The target was a bacterial thioredoxin-like fold domain-containing protein.

Target sequence: MDQIKIEVFSSPGCSKCQRAKEILRNMVAELEENLIDWREVNILEELNYSVKLGVLSTPAIAVNGKLVFTGLPSAKKLNAYLEQKISELN

Starting antibody Fv, numbered sequentially along each chain: VH: QVQLQQWGAGLLKPSETLSLTCAVYGGSVSSMDWSWIRQPPGKGLEWIGEIDQDGEIDYNPSLKSRVTMSVDTSKNQFSLKVSSVTAADTAVYFCARQGPMRGSAKVWGKGTTVTVSS VL: QSVLTQPPSASGTPGQRVSISCSGSSSNLADNFVWWYQQLPGTAPKLLIFVNKHRPSGVPDRFSGSKSGTSASLAISGLRSEDEADYYCAASDLSGDNIVFGTGTKVTVL

All structures and binding effects described here were computed, not measured.

## Trial 1: Heavy-chain M32Y

Heavy-chain M32Y replaced a CDR-H1 methionine that grazed target E30. The variant was predicted to bind about as tightly as the starting antibody, which remained the template for further mutations. The tyrosine packed against E30, but heavy-chain M101 lost its backbone hydrogen bond to target N79, perhaps offsetting the gain.

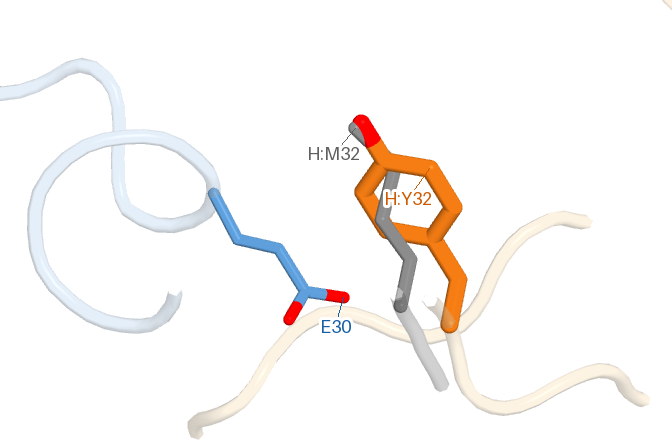
Heavy-chain M32Y beside target E30, with the old side chain gray, the new one orange and the target blue. The close-ups each come from a single predicted structure, whose polar contacts are dashed; a bond that most other predictions lack is treated as absent in the text.

## Trial 2: Heavy-chain Q53K and M101F

Heavy-chain Q53K changed a CDR-H2 glutamine hydrogen-bonded to target N26, while M101F changed a CDR-H3 methionine lying against target L31, E83 and I86. Per the model, the pair probably impaired recognition. No reliable pose emerged to show why, and neither mutation could be blamed individually.

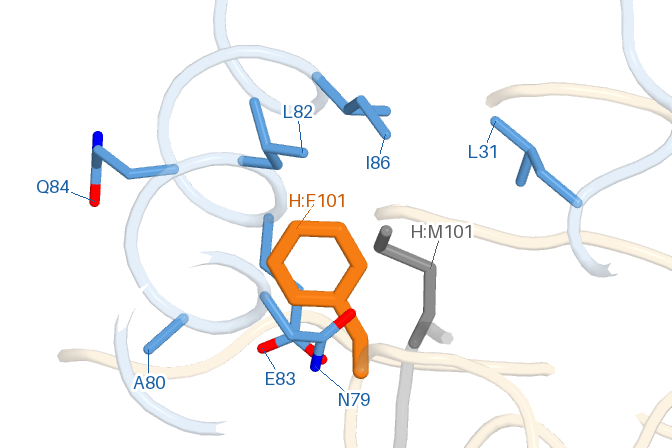
Heavy-chain M101F laid onto the template's pose, near target L31, E83 and I86.

## Trial 3: Heavy-chain D33Y, light-chain F50I

Heavy-chain D33Y altered a CDR-H1 residue without lasting target contact, and light-chain F50I removed a framework ring resting on target E33 and L35. Together they were predicted to reduce affinity sharply. The complex could not be modelled confidently, though isoleucine may have covered less surface than the ring.

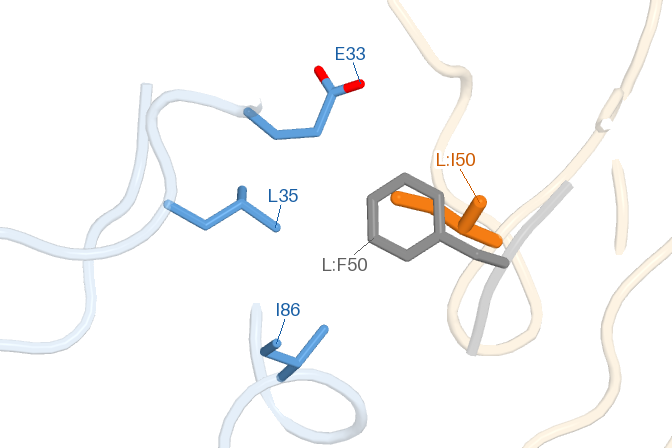
Light-chain F50I laid onto the template's pose, near target E33, L35 and I86.

## Trial 4: Heavy-chain D33N and D58W

Heavy-chain D33N and D58W removed two negative charges, the first without a steady target partner, the second, in CDR-H2, salt-bridged to target K76. Versus the template, predicted binding was far worse. Without a dependable pose, both tryptophan's bulk and a structural role for heavy-chain D33 remained possible explanations.

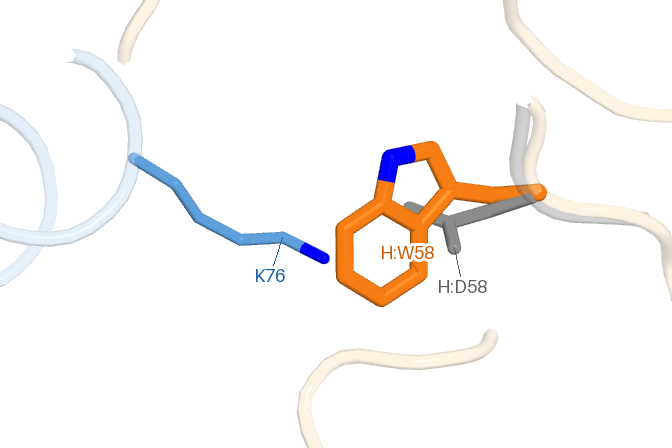
Heavy-chain D58W laid onto the template's pose, near target K76.

## Trial 5: Heavy-chain R97S, light-chain N52E

Heavy-chain R97S in CDR-H3 and light-chain N52E in CDR-L2 changed residues that only brushed target E30 and S87, respectively. The variant was expected to bind less tightly than the template. Its placement was uncertain, and those faint contacts did not explain the loss.

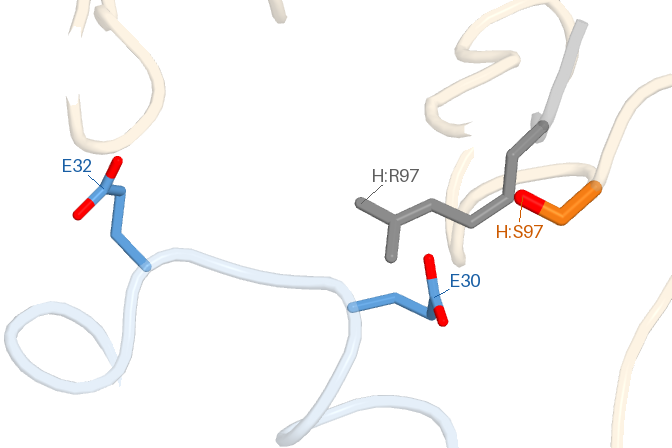
Heavy-chain R97S with target E30 and E32.

## Trial 6: Heavy-chain D58N, light-chain F33N

Heavy-chain D58N neutralized the aspartate paired with target K76, and light-chain F33N replaced a CDR-L1 ring lying across target E83, Q84 and S87. Per the model, the pair probably enhanced recognition greatly, and this variant became the template.

Light-chain N33 hydrogen-bonded to target E83, while heavy-chain N58 hardly reached K76. Heavy-chain M101 gained packing on target L82, although it and neighboring R102 lost their backbone hydrogen bonds to the target. An amide plausibly suited this polar patch better than a phenyl ring, but neither mutation was tested alone.

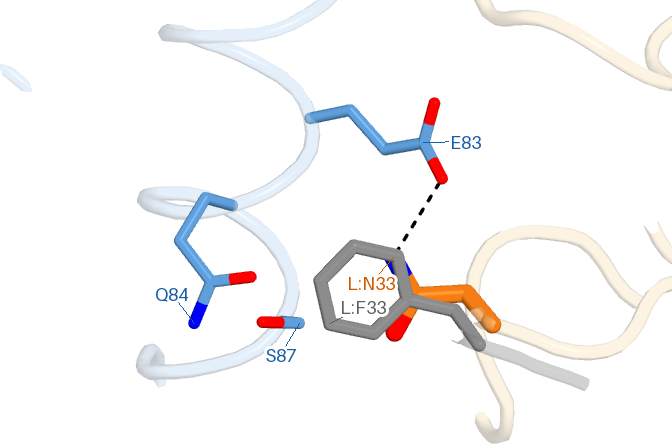
Light-chain F33N with target E83, Q84 and S87.

## Trial 7: Heavy-chain S31Q, light-chain H54T

Heavy-chain S31Q lengthened a CDR-H1 residue skimming target N26. Light-chain H54T replaced a CDR-L2 histidine that packed against target I86 and hydrogen-bonded to its backbone. The change was computed to reduce affinity. Glutamine gained nothing, while threonine scarcely reached I86, suggesting that the lost histidine contacts mattered.

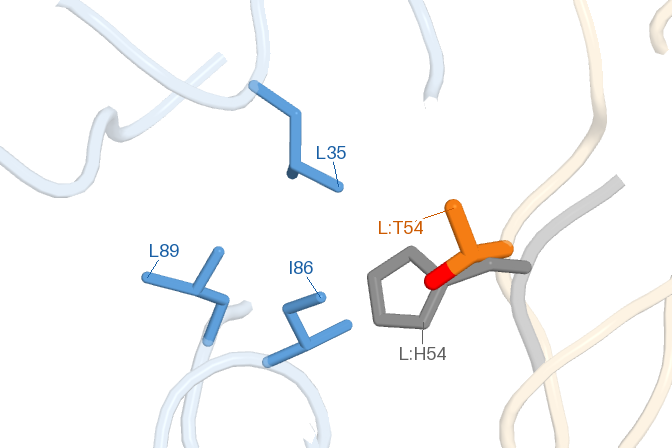
Light-chain H54T with target L35, I86 and L89.

## Trial 8: Light-chain V51H and H54F

Light-chain V51H enlarged a CDR-L2 valine nestled against target E83, I86 and S87, while H54F removed the hydrogen-bond donor to target I86. Versus the template, the variant was predicted to bind far worse. No trustworthy pose resulted, but crowding and the missing donor were both plausible causes.

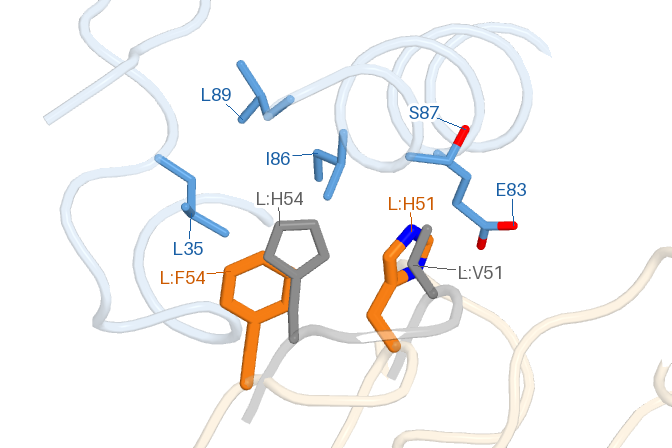
Light-chain V51H and H54F with target L35, E83, I86, S87 and L89.

## Trial 9: Heavy-chain M101K

Heavy-chain M101K put a charge where methionine touched target L82, E83 and I86. The modelled complex was less tight than the template's. Lysine packed against target L31 and I86, and placing its charge among these hydrophobic residues probably cost more than new hydrogen bonds to target R19 and N26 elsewhere returned.

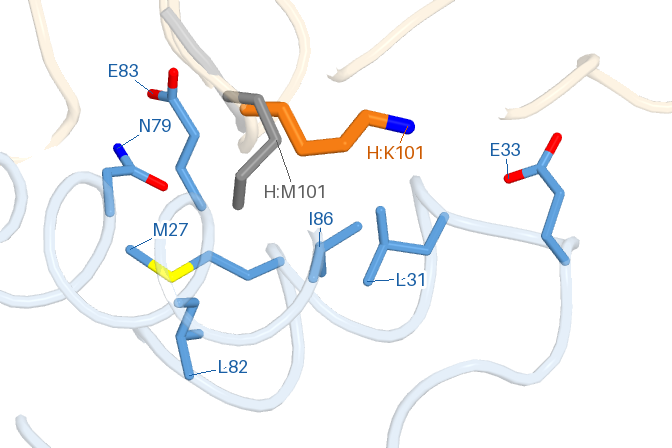
Heavy-chain M101K with target L31, L82, E83 and I86.

## Trial 10: Heavy-chain P100V, light-chain N52D

Heavy-chain P100V replaced the CDR-H3 proline seated on target M27, E30 and L31, and light-chain N52D added a charge beside target S87. Per the model, recognition was probably severely impaired. Valine kept the backbone hydrogen bond to target N79 but lost L31, and the aspartate found no stable partner. A looser loop or repulsion from the acidic target surface may have contributed.

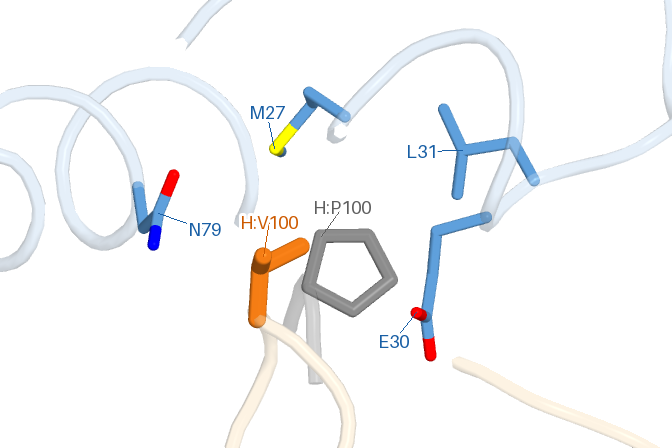
Heavy-chain P100V with target M27, E30, L31 and N79.

## Trial 11: Light-chain V51L and R55K

Light-chain V51L extended the valine on target E83, I86 and S87, while R55K changed a CDR-L2 residue in glancing contact with target E33. The pair lowered predicted affinity. Leucine lost S87, light-chain N33 lost its hydrogen bond, and heavy-chain M101 slipped off target L82 and I86. The larger side chain may have displaced the surrounding interface.

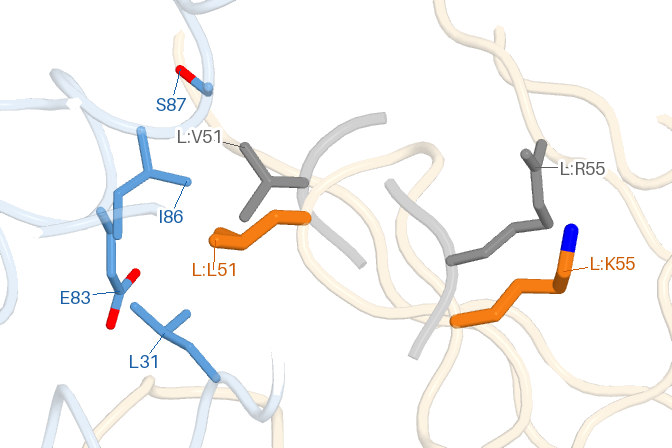
Light-chain V51L and R55K with target L31, E83, I86 and S87.

## Trial 12: Heavy-chain M101F, light-chain L94S

Heavy-chain M101F again replaced the methionine, now on target L82, E83 and I86, alongside light-chain L94S at a CDR-L3 position without steady contact. Versus the template, predicted binding was better, and both mutations were carried forward.

Phenylalanine spanned target L31, N79, E83 and I86, and light-chain F50 also reached L31, though light-chain D97 lost its salt bridge to target K76. Serine stayed unengaged, so fuller hydrophobic packing by the ring was the likelier, though unproven, cause.

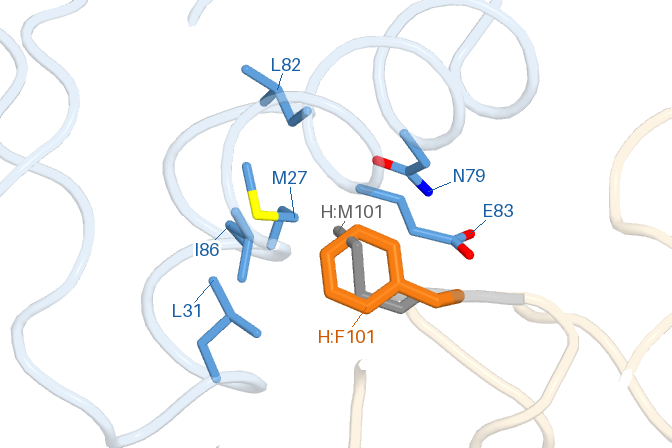
Heavy-chain M101F with target L31, N79, L82, E83 and I86.

## Trial 13: Heavy-chain Q53K

Heavy-chain Q53K returned alone, at a glutamine that now just grazed target A75. The variant was predicted to bind more tightly and became the template. Lysine made only faint contact with target E30, so longer-range charge attraction was a tentative explanation. Heavy-chain Q53K and M101F had fared poorly together in trial 2, suggesting that their value depended on the surrounding sequence.

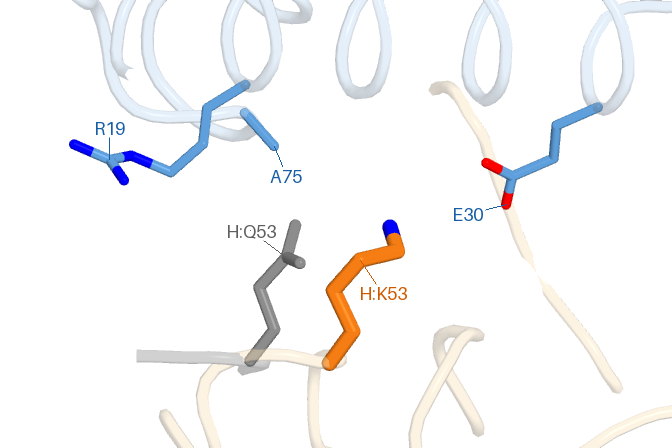
Heavy-chain Q53K with target R19, E30 and A75.

## Trial 14: Heavy-chain P100A, light-chain F50Y

Heavy-chain P100A trimmed the proline on target M27, E30 and L31, and light-chain F50Y added a hydroxyl to the ring on target L31, E33 and L35. Per the model, this probably impaired recognition. Of those packing partners, alanine kept only M27 and tyrosine only L31. New polar contacts elsewhere apparently did not compensate.

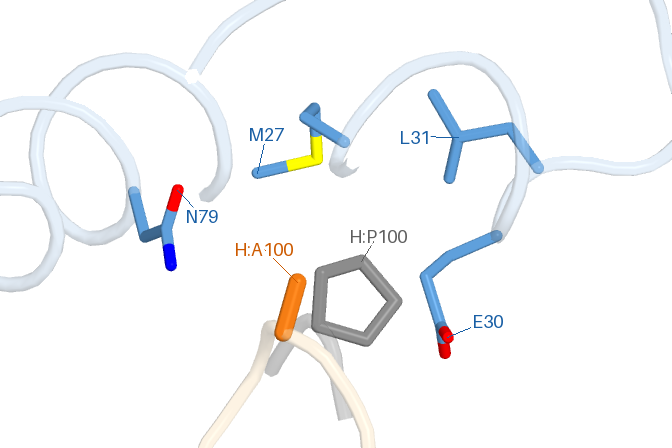
Heavy-chain P100A with target M27, E30, L31 and N79.

## Trial 15: Light-chain H54L

Light-chain H54L replaced the histidine that now touched target L35, I86 and L89 while hydrogen-bonding to the I86 backbone. It was computed to be an affinity-reducing change. Leucine merely brushed L35 and I86, suggesting that hydrophobicity could not substitute for a flat ring bearing a donor.

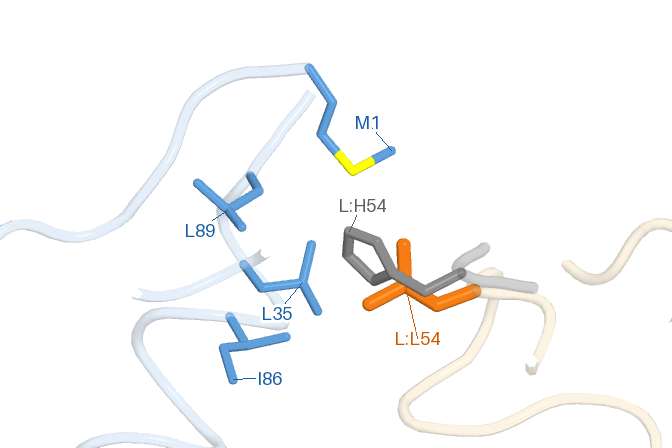
Light-chain H54L with target L35, I86 and L89.

## Trial 16: Heavy-chain M32Y

Heavy-chain M32Y recurred, with the methionine now lacking any consistent target contact. The variant was predicted to bind about as well as the template and was not kept. Tyrosine again lay against target E30, a contact that seemed to add little.

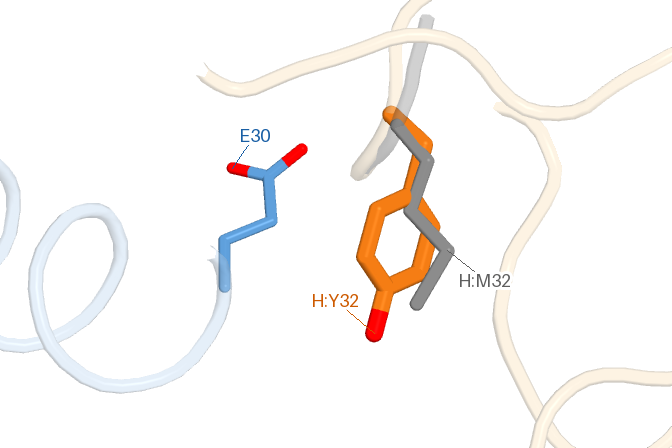
Heavy-chain M32Y with target E30.

## Trial 17: Light-chain N33L and V51Y

Light-chain N33L removed the amide bonded to target E83, and V51Y enlarged the valine against target E83, I86 and S87. The complex was expected to be far less tight than the template's. Its geometry was unresolved, but a lost hydrogen bond and crowding would both fit earlier trials.

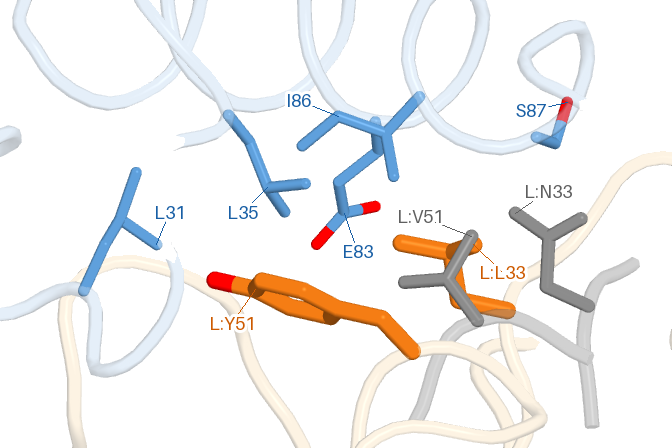
Light-chain N33L and V51Y with target E83, I86 and S87.

## Trial 18: Heavy-chain Q98N and G99S

Heavy-chain Q98N and G99S altered two CDR-H3 residues lightly touching target E30. Per the model, they probably impaired recognition. Neither new residue held a target contact. Such small losses explained little, although replacing glycine may have strained the loop.

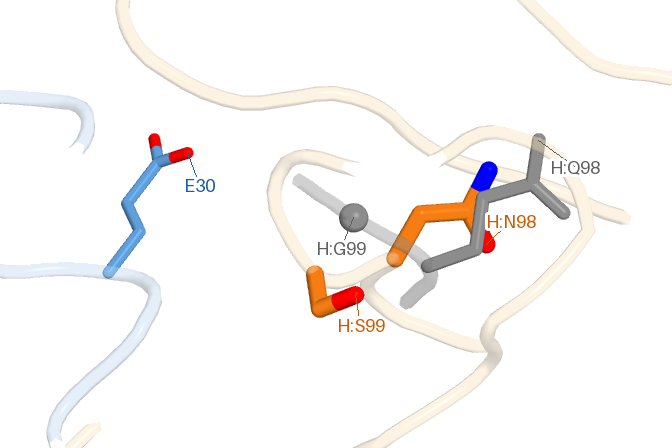
Heavy-chain Q98N and G99S with target E30.

## What the predictions favored

The best design came from trial 13 and carried heavy-chain Q53K, D58N and M101F with light-chain F33N and L94S. It was predicted to bind far better than the starting antibody, with a confidently modelled interface.

Final sequence: VH: QVQLQQWGAGLLKPSETLSLTCAVYGGSVSSMDWSWIRQPPGKGLEWIGEIDKDGEINYNPSLKSRVTMSVDTSKNQFSLKVSSVTAADTAVYFCARQGPFRGSAKVWGKGTTVTVSS VL: QSVLTQPPSASGTPGQRVSISCSGSSSNLADNNVWWYQQLPGTAPKLLIFVNKHRPSGVPDRFSGSKSGTSASLAISGLRSEDEADYYCAASDSSGDNIVFGTGTKVTVL

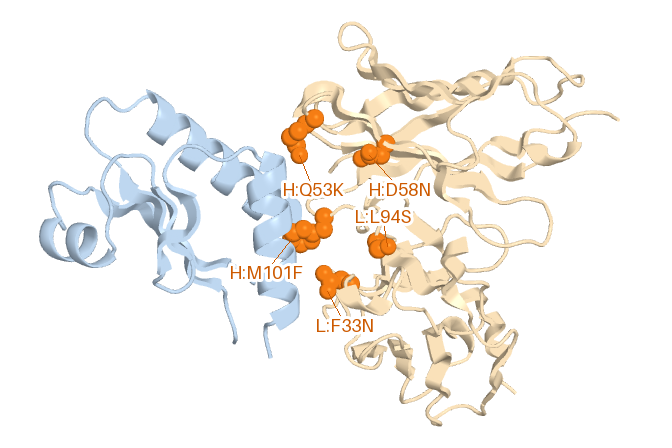
The final complex, with the target pale blue, the binder pale orange and the mutated side chains as orange spheres.

The predictions favored close nonpolar packing over target M27, L31, L35, L82 and I86, supplied by proline at heavy-chain 100, phenylalanines at heavy-chain 101 and light-chain 50, and a compact valine at light-chain 51. Around that core they favored hydrogen-bond donors: light-chain N33 for target E83 and light-chain H54 for the target I86 backbone. Heavy-chain E56 and K106 formed salt bridges with target K76 and E33, respectively, and lysine helped at heavy-chain 53 once the other mutations were present.

The predictions disfavored lysine at heavy-chain 101 and every tested replacement of light-chain H54. On the weaker evidence of paired mutations, they also argued against enlarging light-chain V51, making light-chain N52 acidic, or replacing light-chain F50, heavy-chain D33 or the heavy-chain stretch from R97 to P100.